Side-chain swaps in a minibinder against bacterial thioredoxin

The target is bacterial thioredoxin: MVIKITSVEQFDELINKNKVLVDFYADWCPPCRMIAPILEDVAKEVNNGVVIAKVDVDAHGSIAGRYNIFSIPTMILFEKGKEVRKQVGILPKDRLIAFIG

The starting minibinder is: SFFKNKSEEEMQEVYMEVRRKVERKVRELKRENPDGKLSEEEQEEVMRLIADYLRNEVGLLEDEIEMVLFEFAWYIKRLAQ

Here is the predicted structure of the unmutated complex.
Amino acid sequence: MVIKITSVEQFDELINKNKVLVDFYADWCPPCRMIAPILEDVAKEVNNGVVIAKVDVDAHGSIAGRYNIFSIPTMILFEKGKEVRKQVGILPKDRLIAFIG
Amino acid sequence: SFFKNKSEEEMQEVYMEVRRKVERKVRELKRENPDGKLSEEEQEEVMRLIADYLRNEVGLLEDEIEMVLFEFAWYIKRLAQ
């Protein structure tokens, strides 16, 4: 459902092969924890071929730096390896579904 | 909404202003330090600047301010290095 990224190579492959919503987060981050169940719900409900993934910014600072992450949670929608939209901060479920498009 | 008196759209402008204030303050404080890094105390000074902005200029509730401070904590620490 929500794929946890474990390497830069996995991340690159995923965004190049799929339309991907990526959640940038940290485990200690209370607002990130608030959005986590919302993201799981959206992953179950969205049937438009989007892949949902998450990146721990403490484990993958290089990925976070590549996309200029300056607060968490931040969500980025990728298509064909490119960032197409970025949403900074927490979102309720209906806004997240709309964001995915 | 997660904010009592602000929409998610309004908060995007707030987040961008917080980013600008963080980046500027970190740069100012780093100029005073021979190693180009920020101490824990200086990082807290950045947090207080942001809290004051969110409270006095934006008008967020105290628990909302705390949430935004957590949202920026990683970035402040990253910039402090």

All structures and binding outcomes described here are computed predictions, not measurements.

1. What does Q12R do to the starting design, our first reference? Q12, in the binder's first helix, hydrogen-bonds to the backbone of target V88. The swap is predicted to weaken binding greatly, so the reference stays. R12 loses that bond and only grazes target Q87, suggesting that glutamine's length and amide group suit this strand better.

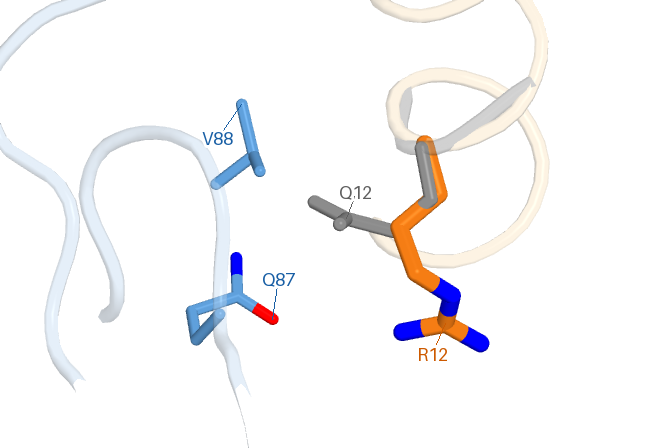
Q12R near target Q87 and V88, with the old side chain gray, the new one orange and target residues blue. Each close-up shows one of several predicted models, with close polar atoms joined by dashes; some don't hold up in repeat predictions, and the text doesn't count them.

2. How does F2Y+E8H+E71Q fare? The binder's loop residue F2 rests on target M34, I90, L91 and P92, and E8 on L91 and P92. E71, in the third helix, lies against target P31 and I72 and bonds backbone to backbone with I72. This variant is predicted to strengthen binding and becomes the reference. Y2 keeps M34 and I90, H8 hydrogen-bonds to target Q87 and leans on R95, and binder E9 gains a salt bridge to R95. Q71 retains the old contacts and adds hydrogen bonds to target S71 and the I90 backbone. Unlike a charged glutamate, its side chain can donate such a bond, which may help, though no swap can be credited alone.

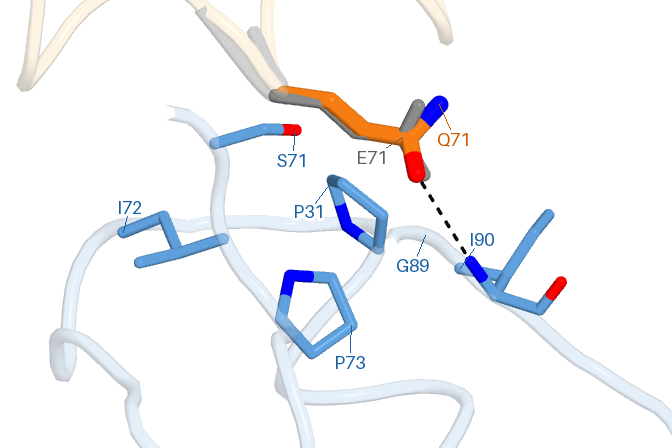
E71Q among target P31, S71, I72, P73, G89 and I90.

3. What comes of Y15M? Binder Y15, in the first helix, covers target V88 and G89. The swap is predicted to leave binding about the same, and Y15 is retained. M15 touches only V88, and binder H8 no longer packs against target Q87. A flexible hydrophobic side chain can apparently stand in for the ring.

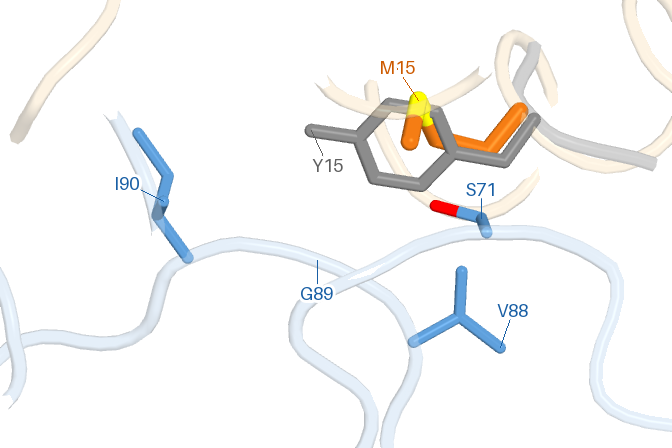
Y15M beside target S71, V88, G89 and I90.

4. What about R19N, a helical turn further on? Binder R19 lies against target F70. Binding is predicted to weaken sharply, and the swap is dropped. The variant has no reliable docked position, so its contacts cannot be read. Asparagine may be too short to reach the ring, and it also tends to suit helices poorly.

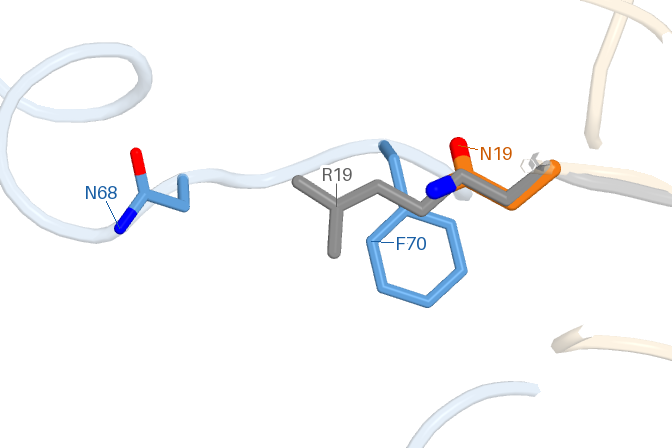
R19N near target N68 and F70, with the variant laid onto the earlier design's pose.

5. How does the binder's third helix respond to R78H? R78 hydrogen-bonds to the backbone of target G61. This swap is predicted to weaken binding by a wide margin, leaving the reference in place. H78 makes no lasting contact with the target, probably because it lacks arginine's reach.

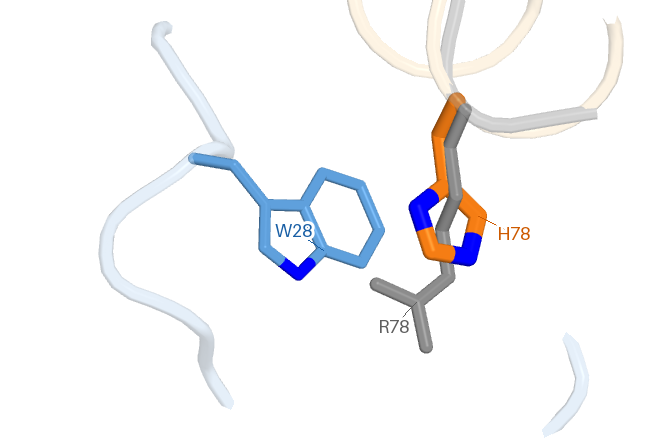
R78H with target W28, the old binder laid onto the new pose.

6. What happens with R19K+F70W? Binder R19 touches target F70, while the binder's own F70, in the third helix, sits on target P30 and P31. The pair is predicted to strengthen binding, and both swaps carry forward. K19 remains against target F70, and W70 adds target W28 to the prolines. The larger ring plausibly covers more of this nonpolar patch, though this variant cannot separate its effect from the lysine's.

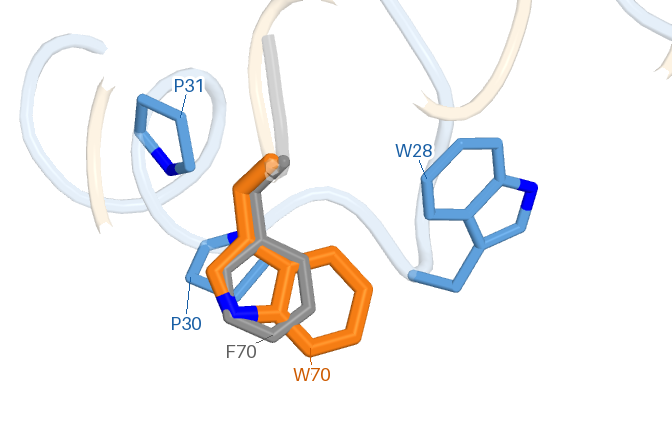
F70W beside target W28, P30 and P31.

7. Where does M16Q lead? M16, in the binder's first helix, packs against target F70. The swap is predicted to strengthen binding and joins the reference. Q16 only brushes that ring, so the contacts do not explain the gain. A polar side chain may simply suit a partly exposed position.

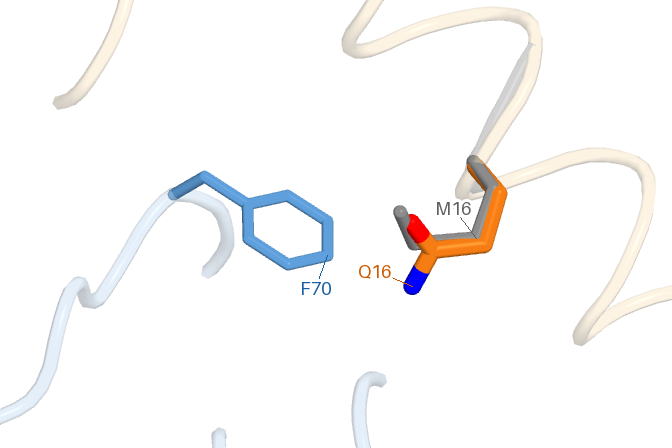
M16Q next to target F70.

8. What is the effect of E9Q+Q16M+Q71R? Binder E9 pairs with target R95, Q16 skims target F70, and Q71 is hydrogen-bonded to target S71, I72 and I90. Together the swaps are predicted to weaken binding severely, and none is kept. No dependable pose emerges. Removing E9's charge, reversing the swap at 16 and crowding arginine into Q71's site could each contribute.

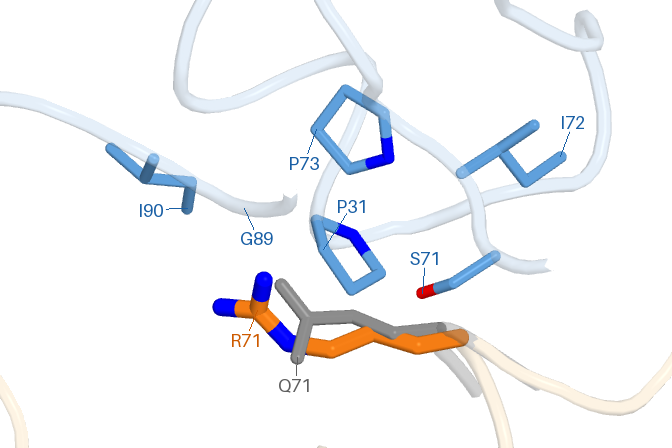
Q71R amid target P31, S71, I72, P73, G89 and I90.

9. How does F72L+A73V+Y75R play out in the third helix? Binder F72 touches target F70 and S71, A73 touches target W28, and Y75 touches target F70. The prediction is much weaker binding, so the reference holds. L72 keeps only F70, V73 stays on W28, and R75 meets F70 while bonding to the backbones of target I69 and F70. Binder H8, V22 and E23 gain contacts too, but Q71 loses its bonds to target S71 and I90, and R78 its bond to G61. The helix may have shifted, trading established bonds for less useful ones.

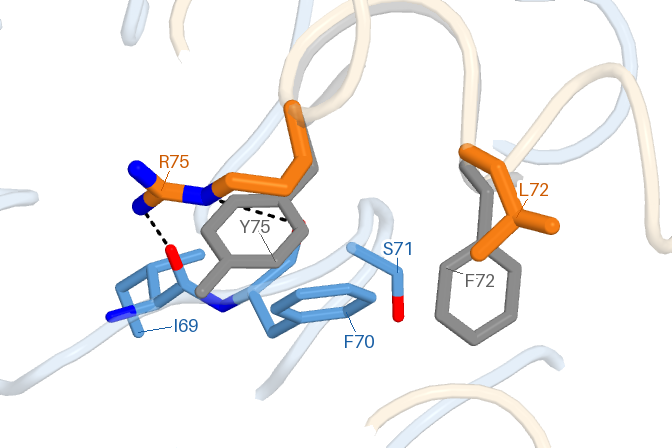
Y75R and F72L near target I69, F70 and S71.

10. What follows from E9S+K19L? Binder E9 forms the salt bridge to target R95, and K19 rests on target F70. The variant is predicted to weaken binding greatly and is set aside. S9 has no stable target contact, whereas L19 still reaches F70. The missing salt bridge is the visible loss, but removing lysine's charge could matter as well.

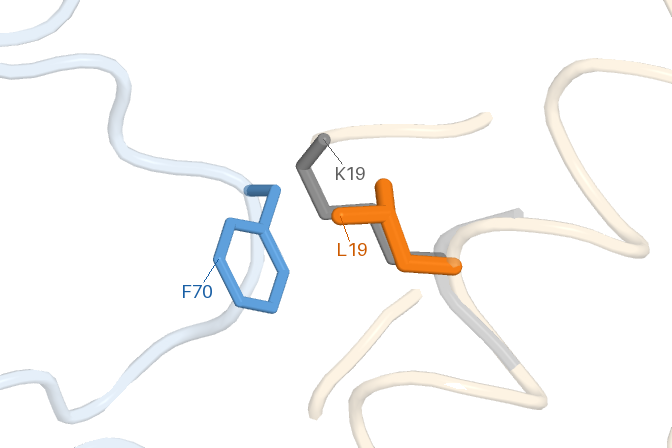
K19L beside target F70.

11. What does Y2F+Y75F change? In the current reference, binder Y2 spans target M34, I90, L91 and P92, and Y75 lies on target F70. Removing both hydroxyls is predicted to weaken binding, so the tyrosines stay. The phenylalanines touch the same residues, which leaves the decline unexplained by contacts.

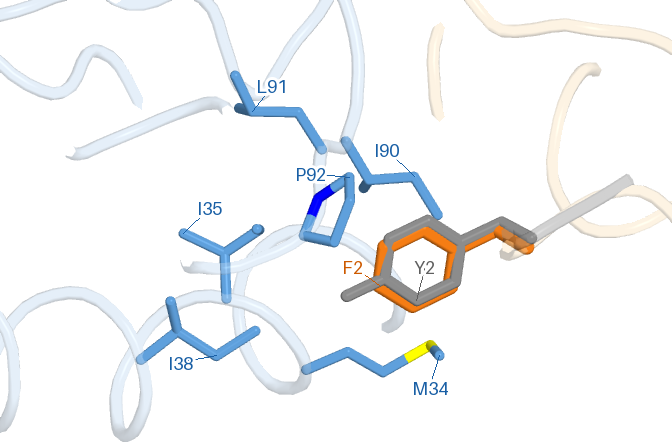
Y2F with target M34, I35, I38, I90, L91 and P92.

12. And A73Q+R78N? Binder A73 sits against target W28, and R78 reaches the backbone of target G61. These swaps are predicted to weaken binding and are not adopted. Q73 still touches W28, but N78 finds no regular partner. As with histidine, the shorter side chain at 78 probably cannot span the gap, though Q73 may share the responsibility.

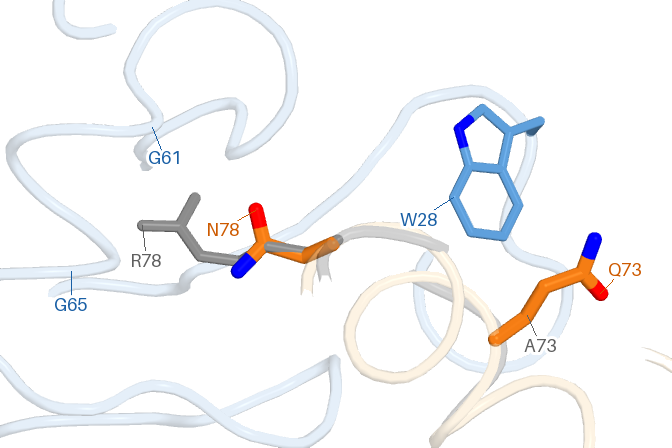
A73Q and R78N with target W28, G61 and G65.

13. How does F3Y+Q12E+Y75H compare with the reference? The binder's loop residue F3 grazes target I90, Q12 bonds to the target V88 backbone, and Y75 meets target F70. Predicted binding weakens substantially, and the reference is unchanged. Y3 and H75 keep their predecessors' contacts, while E12 bonds to target Q87 instead of V88. Binder Y2 and H8 gain contacts with target L91, and M67 with target M34, but R78 lets go of G61. Losing the bonds at V88 and G61 is a plausible cause, echoing Q12R and R78H.

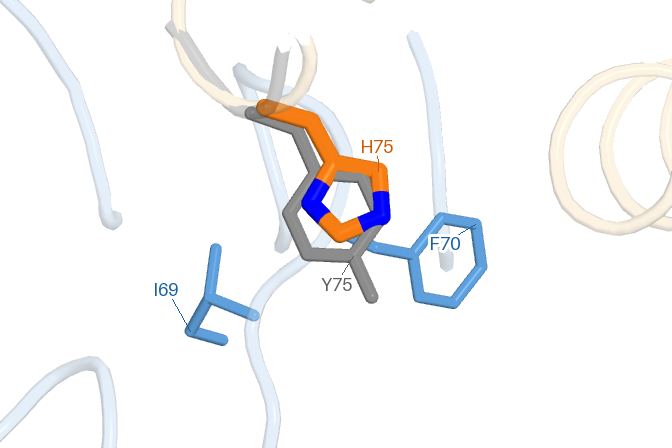
Y75H near target I69 and F70.

14. What results from E9P+W74Y+R78L? Binder E9 and R78 hold target R95 and G61 respectively, and W74 nestles among target W28, V57, A64, I69 and I72. The combination is predicted to weaken binding and is discarded. Neither P9 nor L78 keeps a steady contact, and Y74 loses A64. Lost polar links, a less complete hydrophobic fit and a proline in a helix could all play a part.

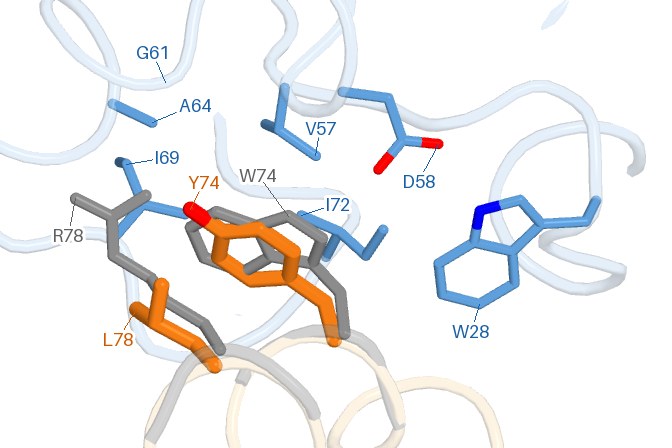
W74Y and R78L with target W28, V57, D58, G61, A64, I69 and I72.

15. How about F3Q+K19R+Q71D? Binder F3 lightly touches target I90, K19 lies on target F70, and Q71 bonds to target S71, I72 and I90. This set is predicted to weaken binding markedly, so the reference stands. The variant cannot be placed on the target with confidence. Earlier designs docked with R19, which hints at the other swaps: aspartate, in particular, is shorter than glutamine and lacks its hydrogen-bond donor.

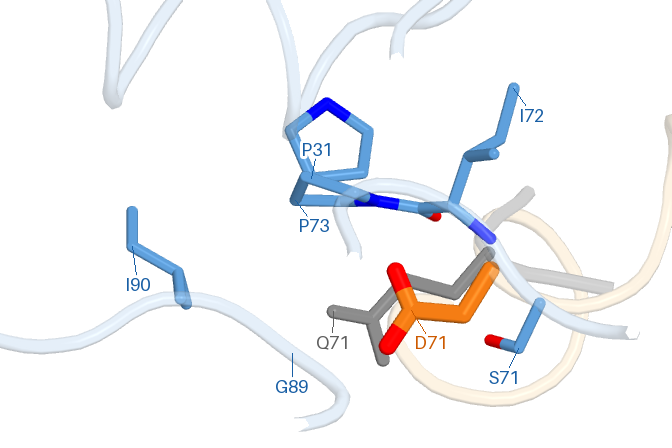
Q71D surrounded by target P31, S71, I72, P73, G89 and I90.

16. What does W70M do on its own? Binder W70 covers target W28, P30 and P31. The swap is predicted to weaken binding greatly, and tryptophan remains. M70 keeps the prolines but loses W28, and new contacts from binder H8, M67 and Q71 do not compensate. This suggests that the patch needs a broad ring, and that W70 contributed to the gain in variant 6.

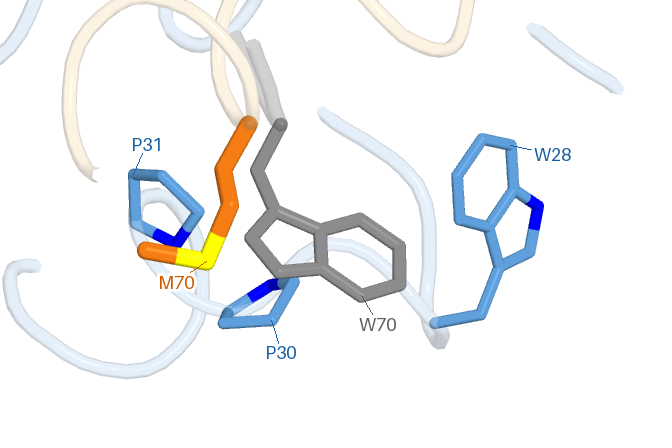
W70M beside target W28, P30 and P31.

17. How does Y2F+H8E+W70Y turn out? Binder Y2 lies across target M34, I90, L91 and P92, H8 engages target Q87 and R95, and W70 covers target W28 and the neighboring prolines. The variant is predicted to weaken binding and is not carried forward. F2 keeps the same partners. E8 gives up Q87 but touches L91 and P92 and forms a salt bridge to R95. Y70, like methionine, misses W28, a loss that may outweigh the new salt bridge, though the swaps are not separated.

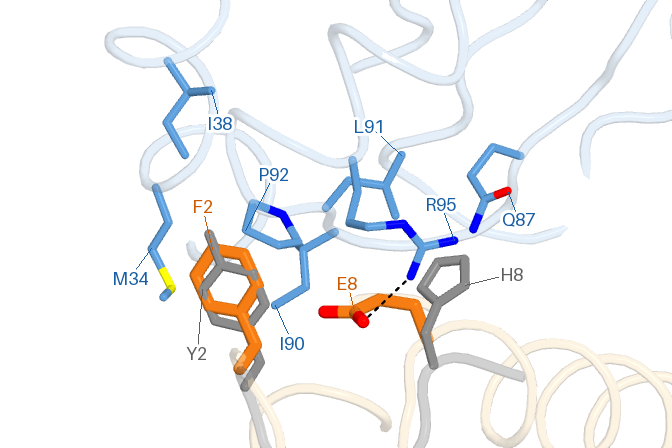
Y2F and H8E with target M34, I38, Q87, I90, L91, P92 and R95.

18. What happens under F3M+E9T+Y15F? Binder F3 brushes target I90, E9 pairs with target R95, and Y15 lies over target V88 and G89. Binding is predicted to weaken sharply, and the reference is kept. M3 and T9 make no persistent contacts, and F15 trades G89 for target S71. Binder Y2 loses P92, Q71 loses its bond to I90, and M67 moves from I90 to P31 and M34. Since position 15 tolerated methionine, the lost salt bridge and this wider rearrangement seem likelier causes than the missing hydroxyl.

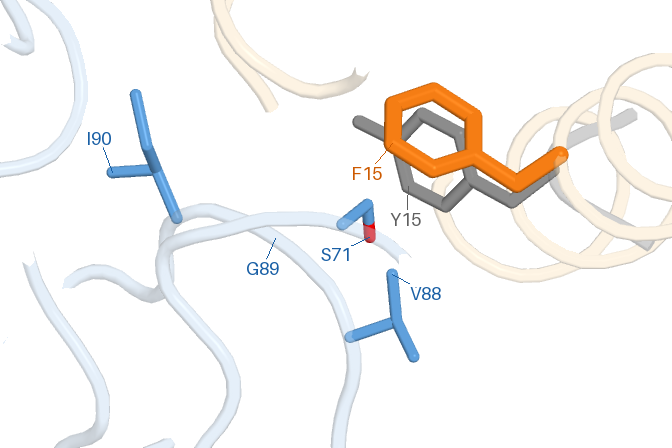
Y15F near target S71, V88, G89 and I90.

The best design overall is the reference reached in variant 7, carrying F2Y+E8H+M16Q+R19K+F70W+E71Q. It has a confidently modelled interface and is predicted to bind far more strongly than the starting design.

Its sequence is: SYFKNKSHEEMQEVYQEVKRKVERKVRELKRENPDGKLSEEEQEEVMRLIADYLRNEVGLLEDEIEMVLWQFAWYIKRLAQ

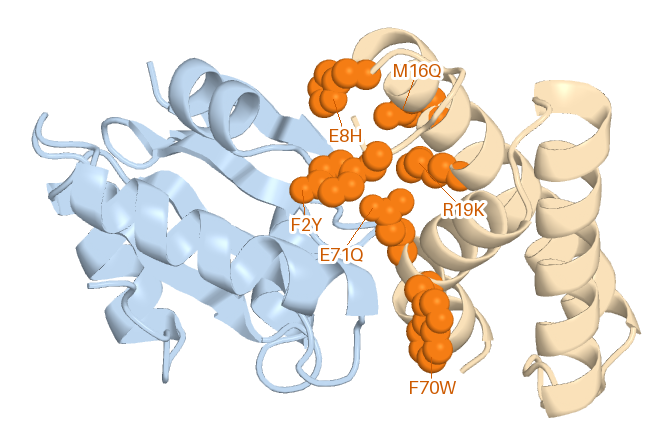
The final complex, with the target pale blue, the binder pale orange and side chains that differ from the start as orange spheres.

What does this thioredoxin want from a binder? The predictions favor large aromatic side chains around target W28. Tryptophan at binder position 70 reaches W28 as well as P30 and P31, which phenylalanine, tyrosine and methionine do not. Binder W74 fills the neighboring hydrophobic site, although its only replacement came with other swaps. Target F70 is met by binder K19, F72 and Y75, and binder Y2 covers the surface from target M34 to P92.

The predictions also favor polar side chains with the reach to meet particular partners. Single swaps support glutamine at binder 12 for the target V88 backbone and arginine at 78 for the G61 backbone. Combined swaps point, less firmly, to glutamine at 71 for the I90 backbone, histidine at 8 for Q87 and glutamate at 9 for R95. Glutamine is preferred to methionine at binder 16, while 15 accepts tyrosine or methionine.

The changes to avoid, by these predictions, are shortening the side chains at binder 19 or 78, shrinking W70, and putting a charge at 12 or 71. Extra contacts elsewhere did not rescue variants that gave up the backbone hydrogen bonds or the tryptophan's contact with target W28.